Biochemist: A single glutamine on the target draws hydrogen bonds from a tyrosine, an arginine and a serine of the starting design. That target is a bacterial [ribosomal protein bS18]-alanine N-acetyltransferase, and the design is an 88-residue minibinder.

The target sequence is: MKIEICKMQIKDLQKVLDIEKELFSEPWSAKMFVEKIINHESYVLQKSDEQEIIGYICGWKINDEFEITNLGIRKQFQRQGFGKILVEHLIKKVKNENCKIFFLEVRENNFAAQKLYEKLGFKVIGIREEYYNNPKENAVVMRLRLTENDSIYD

The starting binder is: SRREERELLERWREAYIAAMAYMVDLLAAGANPEEIREEAREAFEEALRRAERARSREELFEIFRELVERFFGRLPPRSQRFFADLLS

Computed backbone of the complex, before any changes:
């Protein structure tokens, strides 16, 4: 299976929204994704030969830090390393723009995502009480701080 | 800065033009009569000329809104929801 990462485009959005609604109880709107396409960072991971979208990642720069706002992998492609591929791509892209601090929020009971981010070097730095709805749930705040010797993101 | 504002406007221009082109592609791929598909392409060409001359994000949005509203009922229901969200 050949895969590629591409900048997210308007033509991708109906498929991205299908994935978003499959995965999250409070999905982002098309307008929210368009904002990331226009002003910030957004990418899709797709099969090269079919252009089937496997997943997507979005985020934005806030001063010298970068927030990852969305990471979605279609259920049939989960736990195959695709989330790691997307996060690594985004970090490499943004690192070249002199940004070395990355952070995100994740549901407290989403242990799979937390393990993914921990393997990538993110560490828990806090809790946001009752941050999520449907169901109401705390968010774990995680942060990655790149060092000059962090070769995994060269 | 003036440069940063111009660059942002160009990104909005590209996004609105891409959204309009996508809508026309959906109309062409649907079960619409050839007359409707031709009307949509002609309308898009006019919208494109206007968008290329637009000097604000507000002008770009208005051009986009007019085109979407003109063909809204010809779109499949999931596409209608998509474009309605973009207009909100």
């Amino acid at each position: 299976m050949k895969i590629e990462i591409c900048k997210m485009q308007i033509k991708d959005l109906q498929k991205v929204l299908d994935i978003e609604k499959e995965l999250f109880s409070e999905p982002w709107s098309a307008k929210m994704f368009v904002e990331k396409i226009i002003n910030h960072e957004s990418y899709v991971l797709q099969k090269s030969d079919e252009q089937e979208i496997i997943g997507y990642i979005c985020g934005w720069k806030i001063n010298d830090e970068f927030e990852i706002t969305n990471l979605g992998i279609r259920k049939q492609f989960q736990r195959q390393g695709f989330g790691k591929i997307l996060v690594e791509h985004l970090i490499k892209k943004v690192k070249n723009e002199n940004c070395k601090i990355f952070f995100l929020e994740v549901r407290e009971n989403n242990f799979a995502a937390q393990k993914l981010y921990e393997k990538l070097g993110f560490k828990v730095i806090g809790i946001r009480e009752e941050y999520y709805n449907n169901p109401k749930e705390n968010a774990v705040v995680m942060r990655l701080r790149l060092t000059e010797n962090d070769s995994i993101y060269d | 800065s003036r440069r940063e504002e111009r660059e942002l406007l160009e990104r909005w221009r590209e996004a609105y033009i891409a959204a309009m082109a996508y809508m026309v592609d959906l109309l062409a791929a649907g079960a619409n009569p050839e007359e409707i598909r031709e009307e949509a392409r002609e309308a898009f060409e006019e919208a494109l000329r206007r968008a290329e001359r637009a000097r604000s994000r507000e002008e770009l949005f208005e051009i986009f809104r007019e085109l979407v509203e003109r063909f809204f009922g010809r779109l499949p229901p999931r596409s209608q929801r998509f474009f309605a969200d973009l207009l909100s």

How do they fit together?

Structural biologist: Every structure and outcome here is a prediction, with no experimental measurement behind it. The glutamine is target Gln14, and the binder meets the mostly helical site around it with helices 1 and 4. Each trial mutates the best binder so far, called the reference, and is compared with it.

Biochemist: Trial 1 is Glu14Gln/Ser79Asn. What do those positions do?

Structural biologist: Binder Glu14, on helix 1, has no lasting target contact, while Ser79, on helix 4, hydrogen-bonds to target Gln14. The pair is predicted to be advantageous and enters the reference. Asn79 keeps the bond, binder Arg78 loses its own to that glutamine's side chain, and position 14 stays unengaged. These contacts don't explain the gain, and neither mutation can be credited alone.

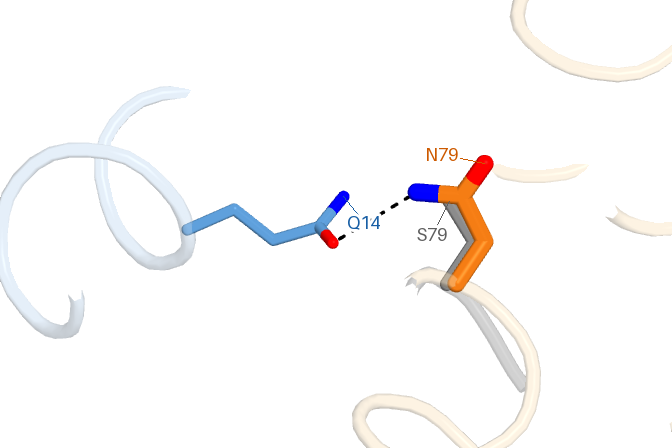
Ser79Asn beside target Gln14, with the old side chain gray, the new one orange and the target blue. The close-ups each come from a single predicted structure, whose polar contacts are dashed; the text goes by what most predictions agree on, which may be fewer bonds.

Biochemist: Trial 2 is Asp85Ala/Leu86His, on helix 4. Both original residues rest against target Ala30, and Asp85 hydrogen-bonds to its backbone. What happens?

Structural biologist: The variant is far less likely to bind, by the model, and has no reliable placement on the target. Removing a hydrogen-bonding group while making its neighbor more polar may loosen this end of the helix.

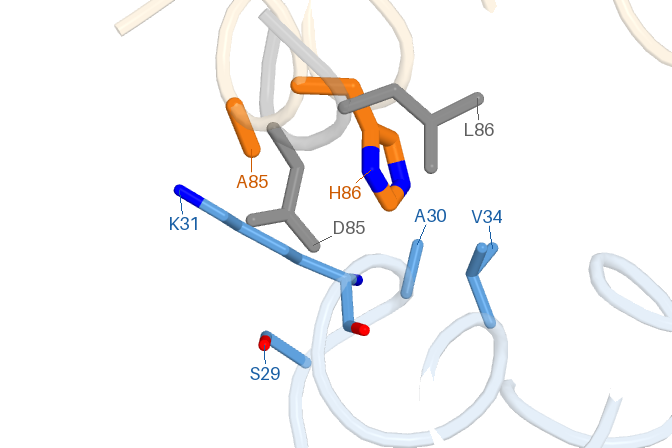
Asp85Ala/Leu86His overlaid on the reference pose, near target Ser29, Ala30, Lys31 and Val34.

Biochemist: And trial 3, Ala15Leu/Asp85Phe?

Structural biologist: Binder Ala15, on helix 1, lies against target Ile38, and Asp85 has that backbone bond. Together the mutations are predicted to be severely damaging. No dependable complex emerges, so I can only suggest that the added bulk or the missing carboxylate is responsible.

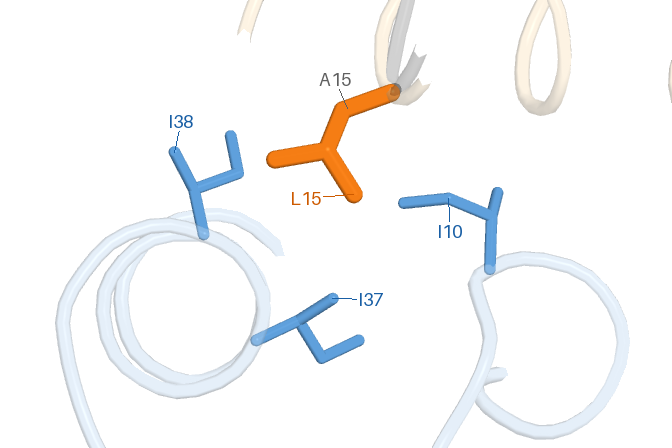
Ala15Leu overlaid on the reference pose, near target Ile10, Ile37 and Ile38.

Biochemist: Trial 4 is Ala15Phe alone, at that same spot against target Ile38. How does it fare?

Structural biologist: It is far more likely to bind, by the model, and becomes the reference. The ring reaches target Ile10 and Val34 as well as Ile38. Binder Trp12 picks up target Val34 and binder Phe82 picks up target Ile10, although binder Ala18 leaves that isoleucine and Asp85 loses its hydrogen bond. Phenylalanine probably covers a hydrophobic patch that alanine is too small to bury.

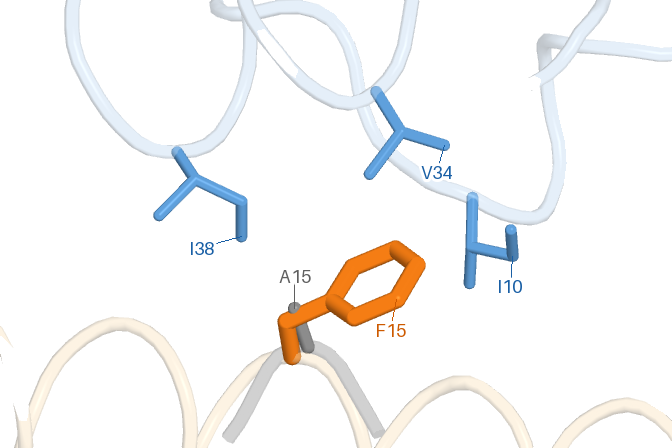
Ala15Phe with target Ile10, Val34 and Ile38.

Biochemist: Trial 5 is Leu48Lys/Pro76Ser, in helix 2 and a loop. Neither original residue consistently touches the target. What is the result?

Structural biologist: The change is predicted to be advantageous, and both mutations are carried forward. The new residues also stay off the target, but binder Asp85 regains its bond to the backbone of target Ala30. Any effect is presumably indirect, perhaps through the binder's own conformation.

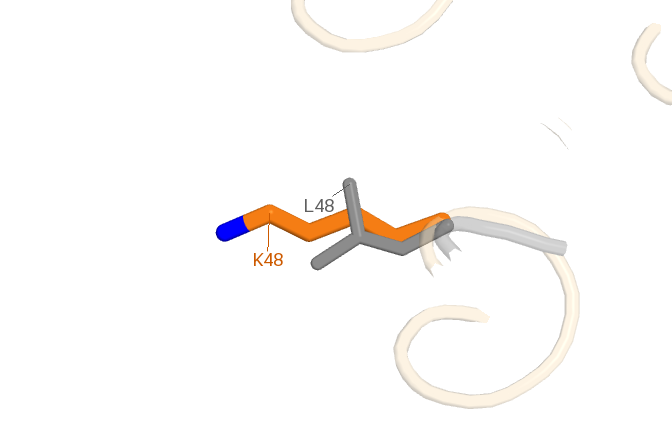
Leu48Lys, with no target residue near enough to draw.

Biochemist: What about Arg11Lys/Ala19Ile, both on helix 1, in trial 6?

Structural biologist: Binder Arg11 leans on target Ile38 and hydrogen-bonds to its backbone, while Ala19 grazes target Ile10. This pair is predicted to be strongly damaging. Lys11 retains the packing without the bond. Ile19 settles against target Ile10, and binder Phe82 loses its contact there. Lysine may lack the reach of arginine, or isoleucine may crowd the site.

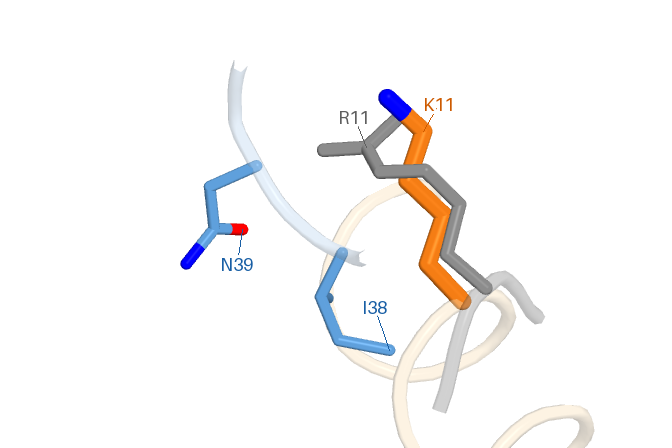
Arg11Lys with target Ile38 and Asn39.

Biochemist: Trial 7 is Tyr22Phe/Asn79Gln. What does the tyrosine touch?

Structural biologist: From helix 1 it lies against target Ile10 and Lys11 and, like binder Asn79, hydrogen-bonds to target Gln14. By the model, the variant is much less likely to bind. Phe22 preserves the packing but has no hydroxyl to bond with, and the longer Gln79 only brushes the target glutamine. These conservative swaps suggest that precise polar geometry matters here.

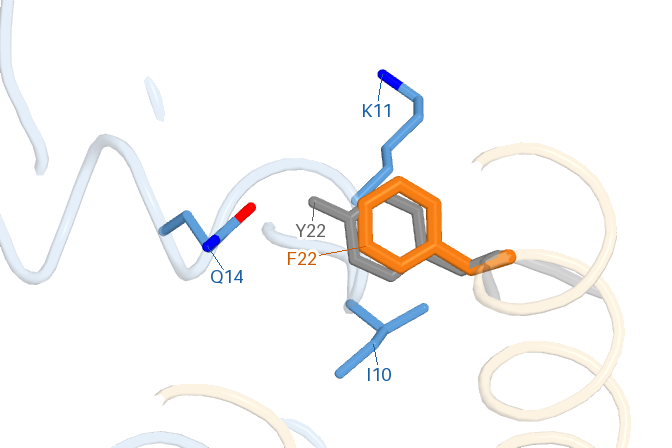
Tyr22Phe with target Ile10, Lys11 and Gln14.

Biochemist: In trial 8, Phe15Glu replaces the ring lying across target Ile10, Val34 and Ile38. What follows?

Structural biologist: That is predicted to be highly damaging. Glu15 contacts target Ile37 and Ile38 but leaves Ile10 and Val34. Binder Arg11 and Tyr22 also lose packing, although Ala19 gains some. A charged carboxylate likely makes a poor cover for nonpolar side chains, which fits the result of trial 4.

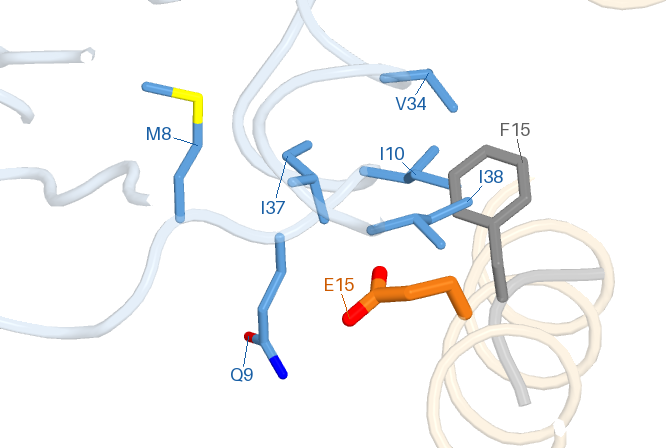
Phe15Glu with target residues including Ile10, Val34, Ile37 and Ile38.

Biochemist: Trial 9 brings Ala19Leu/Arg78His. Where does the arginine point?

Structural biologist: It extends from helix 4 into a salt bridge with target Asp18, while Ala19 just reaches target Ile10. The design is far less likely to bind, by the model. His78 trades the bridge for a hydrogen bond to target Gln14. Leu19 meets target Ile10 as binder Phe82 leaves it, and binder Arg11 stops packing against target Ile38. Lost charge pairing and crowding are both plausible causes.

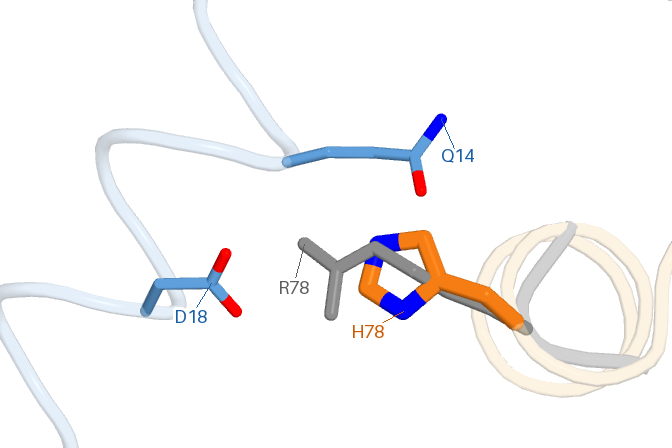
Arg78His with target Gln14 and Asp18.

Biochemist: Trial 10 is Glu38Arg/Glu42Arg/Pro77Glu, on helices 2 and 4, at positions without persistent target contacts. What is predicted?

Structural biologist: The combination is predicted to be very damaging. The replacements don't engage the target either, yet the binder shifts and its Arg11 loses packing against target Ile38. Altered charges or the loss of proline might disturb the helices, but direct contacts offer no clear explanation.

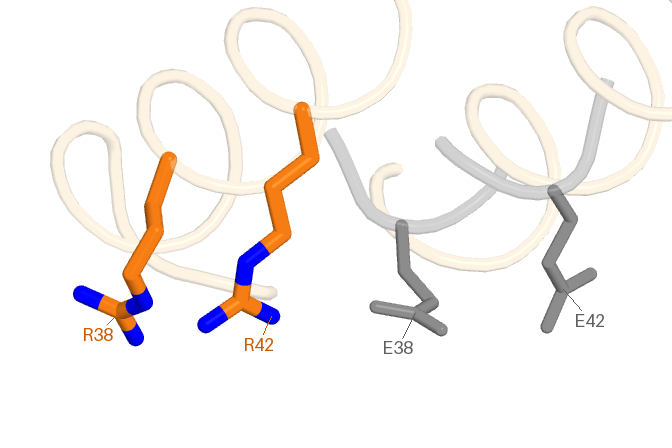
Glu38Arg/Glu42Arg, with the reference binder overlaid on the new pose and no target residue near enough to draw.

Biochemist: How about Leu8Phe/Tyr22Asn in trial 11?

Structural biologist: Binder Leu8, on helix 1, skims target Ile38 and Asn39, and Tyr22 spans target Ile10, Lys11 and Gln14. This variant is less likely to bind, by the model. Phe8 only grazes target Asn39, and Asn22 keeps just target Lys11. Asparagine is probably too short to do the tyrosine's combined packing and bonding.

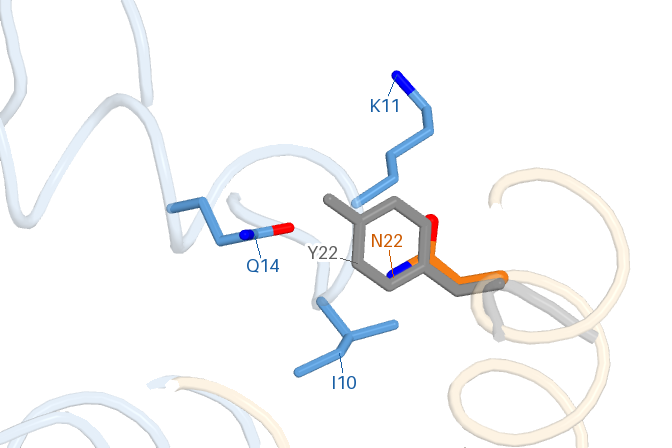
Tyr22Asn with target Ile10, Lys11 and Gln14.

Biochemist: Trial 12, Arg78Gln/Asn79Val, changes the partners of target Asp18 and Gln14, respectively. How does it compare?

Structural biologist: It is predicted to be heavily damaging. Gln78 makes only glancing contact with those target residues, and Val79 scarcely reaches the glutamine. The salt bridge and the hydrogen bond both disappear, which likely accounts for the drop.

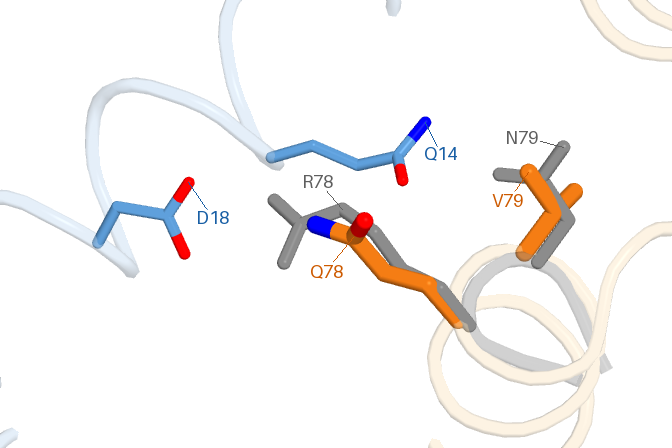
Arg78Gln/Asn79Val with target Gln14 and Asp18.

Biochemist: Trial 13 is Tyr22Asp/Arg78Trp, replacing the tyrosine bonded to target Gln14 and the arginine paired with target Asp18. And the outcome?

Structural biologist: By the model, this binder is much less likely to bind. Its position is too uncertain for new contacts to be read. I suspect aspartate cannot supply the ring's packing, nor tryptophan the positive charge.

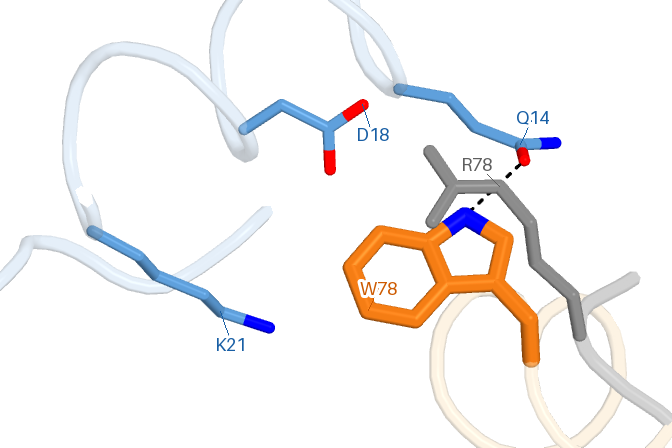
Arg78Trp with target Gln14, Asp18 and Lys21.

Biochemist: What does Ala19Leu/Asn79Thr do in trial 14?

Structural biologist: Binder Ala19 sits at the edge of target Ile10, and Asn79 bonds to target Gln14. Replacing them is predicted to be strongly damaging. Leu19 makes fuller contact with the isoleucine, but Thr79 fails to keep the bond, a possible cause. Larger residues at position 19 have each come with another mutation, so their own effect is unresolved.

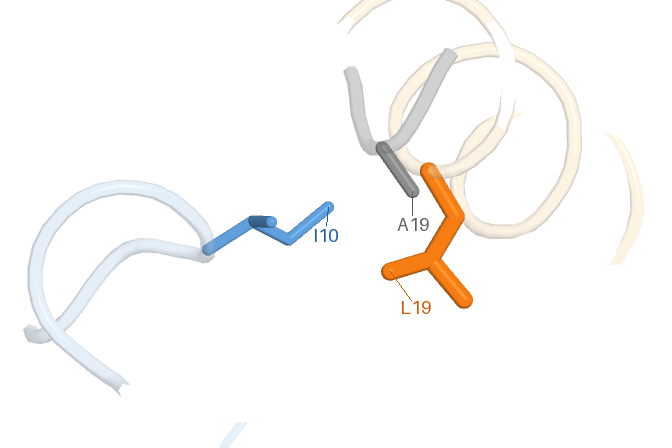
Ala19Leu with target Ile10.

Biochemist: Trial 15 changes only the salt-bridge partner of target Asp18, with Arg78Phe. What then?

Structural biologist: The mutant is less likely to bind, by the model. Phe78 rests against target Gln14, and the bridge is gone. With the mutation isolated, this is the cleanest hint that aromatic packing cannot replace the charge pair.

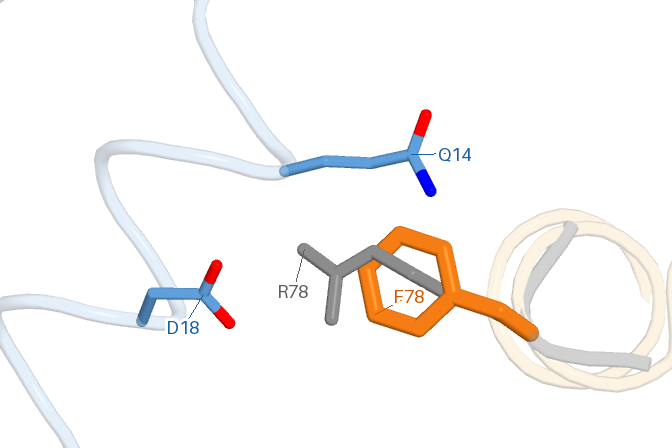
Arg78Phe with target Gln14 and Asp18.

Biochemist: Trial 16 is Leu86Val. What surrounds that leucine in the reference?

Structural biologist: It lightly touches target Ile10, Ala30, Lys31 and Val34. The mutation is predicted to be severely damaging, leaving no trustworthy bound arrangement. Such faint contacts hardly explain that. Valine is shorter, branches nearer the backbone and favors helices less, so it may unsettle the end of helix 4.

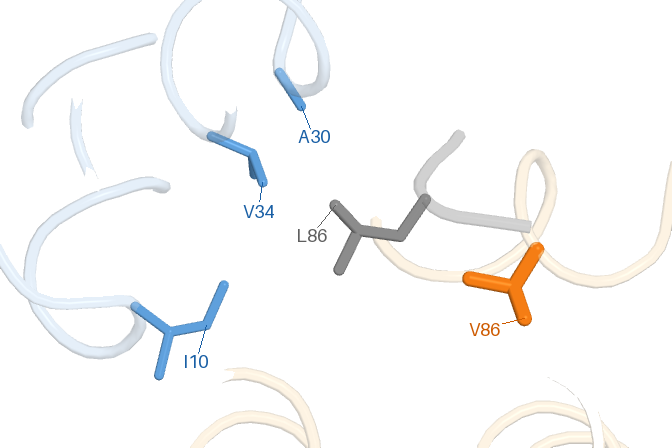
Leu86Val overlaid on the reference pose, near target Ile10, Ala30 and Val34.

Biochemist: And Phe82Leu/Ser88Glu, in trial 17?

Structural biologist: Binder Phe82, on helix 4, nestles among target Ile10, Leu13, Gln14 and Leu17. The terminal Ser88 bonds through its backbone to target Lys31. The variant is far less likely to bind, by the model. Leu82 retains only target Leu13 and Gln14. Binder Tyr22 loses its bond to that glutamine, while Arg78 gains packing against it. Glu88 keeps the backbone bond, so the missing ring seems the likelier cause, though it isn't isolated.

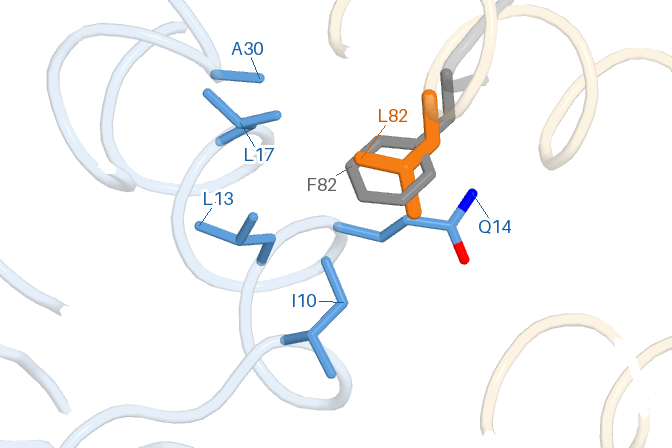
Phe82Leu with target Ile10, Leu13, Gln14, Leu17 and Ala30.

Biochemist: Trial 18 is Ala31Asp/Asn32Val/Arg49Ala. The first two lie in a binder loop and the third in helix 2, all without stable target contacts. How does it turn out?

Structural biologist: The set is predicted to be advantageous and joins the reference. None of the new residues holds a target contact either, so their benefit is unexplained and can't be assigned to any one mutation.

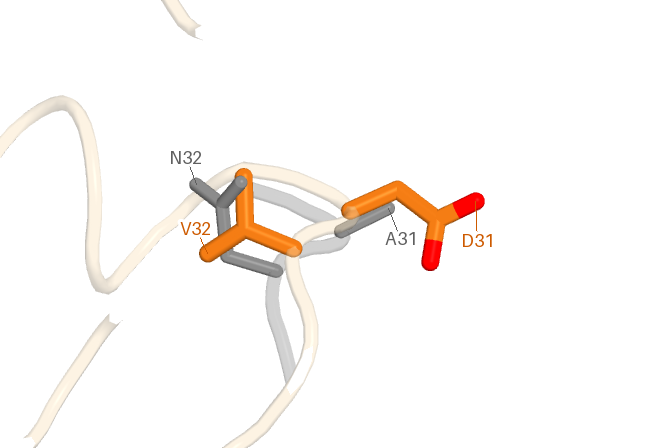
Ala31Asp/Asn32Val, with no target residue near enough to draw.

Biochemist: Which design is best overall?

Structural biologist: The one from trial 18, which is far more likely to bind than the start, by the model, and has a confidently predicted interface. It carries Glu14Gln/Ala15Phe/Ala31Asp/Asn32Val/Leu48Lys/Arg49Ala/Pro76Ser/Ser79Asn.

Its sequence is: SRREERELLERWRQFYIAAMAYMVDLLAAGDVPEEIREEAREAFEEAKARAERARSREELFEIFRELVERFFGRLSPRNQRFFADLLS

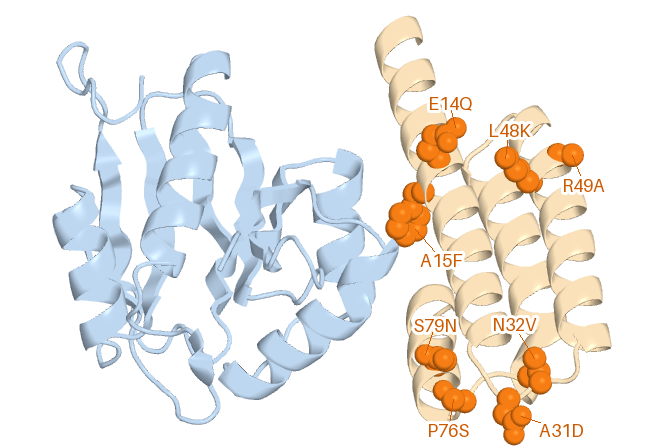
The whole final complex, with the target pale blue, the binder pale orange and side chains that differ from the start as orange spheres.

Biochemist: So what does this target want from a binder?

Structural biologist: The predictions favor aromatic cover for its hydrophobic surface. Binder Phe15 over target Ile10, Val34 and Ile38 is the clearest case, with binder Trp12 alongside and Phe82 against target Ile10, Leu13 and Leu17.

They also favor well-fitted polar partners around that patch: binder Tyr22 and Asn79 bonding to target Gln14, and a positive Arg78 pairing with target Asp18 and, in the final design, bonding to the glutamine too. Binder Arg11 and Asp85 hold the target backbone at Ile38 and Ala30, respectively, while the backbone of binder Ser88 meets target Lys31.

Single mutations argue against glutamate at binder position 15, phenylalanine at 78 and valine in place of Leu86. Combined mutations suggest, less firmly, keeping Ala19 small, keeping the rings at 22 and 82, and avoiding even conservative swaps that cost a hydrogen bond. Positions away from the interface deserve care too, since changes there move predicted binding in both directions.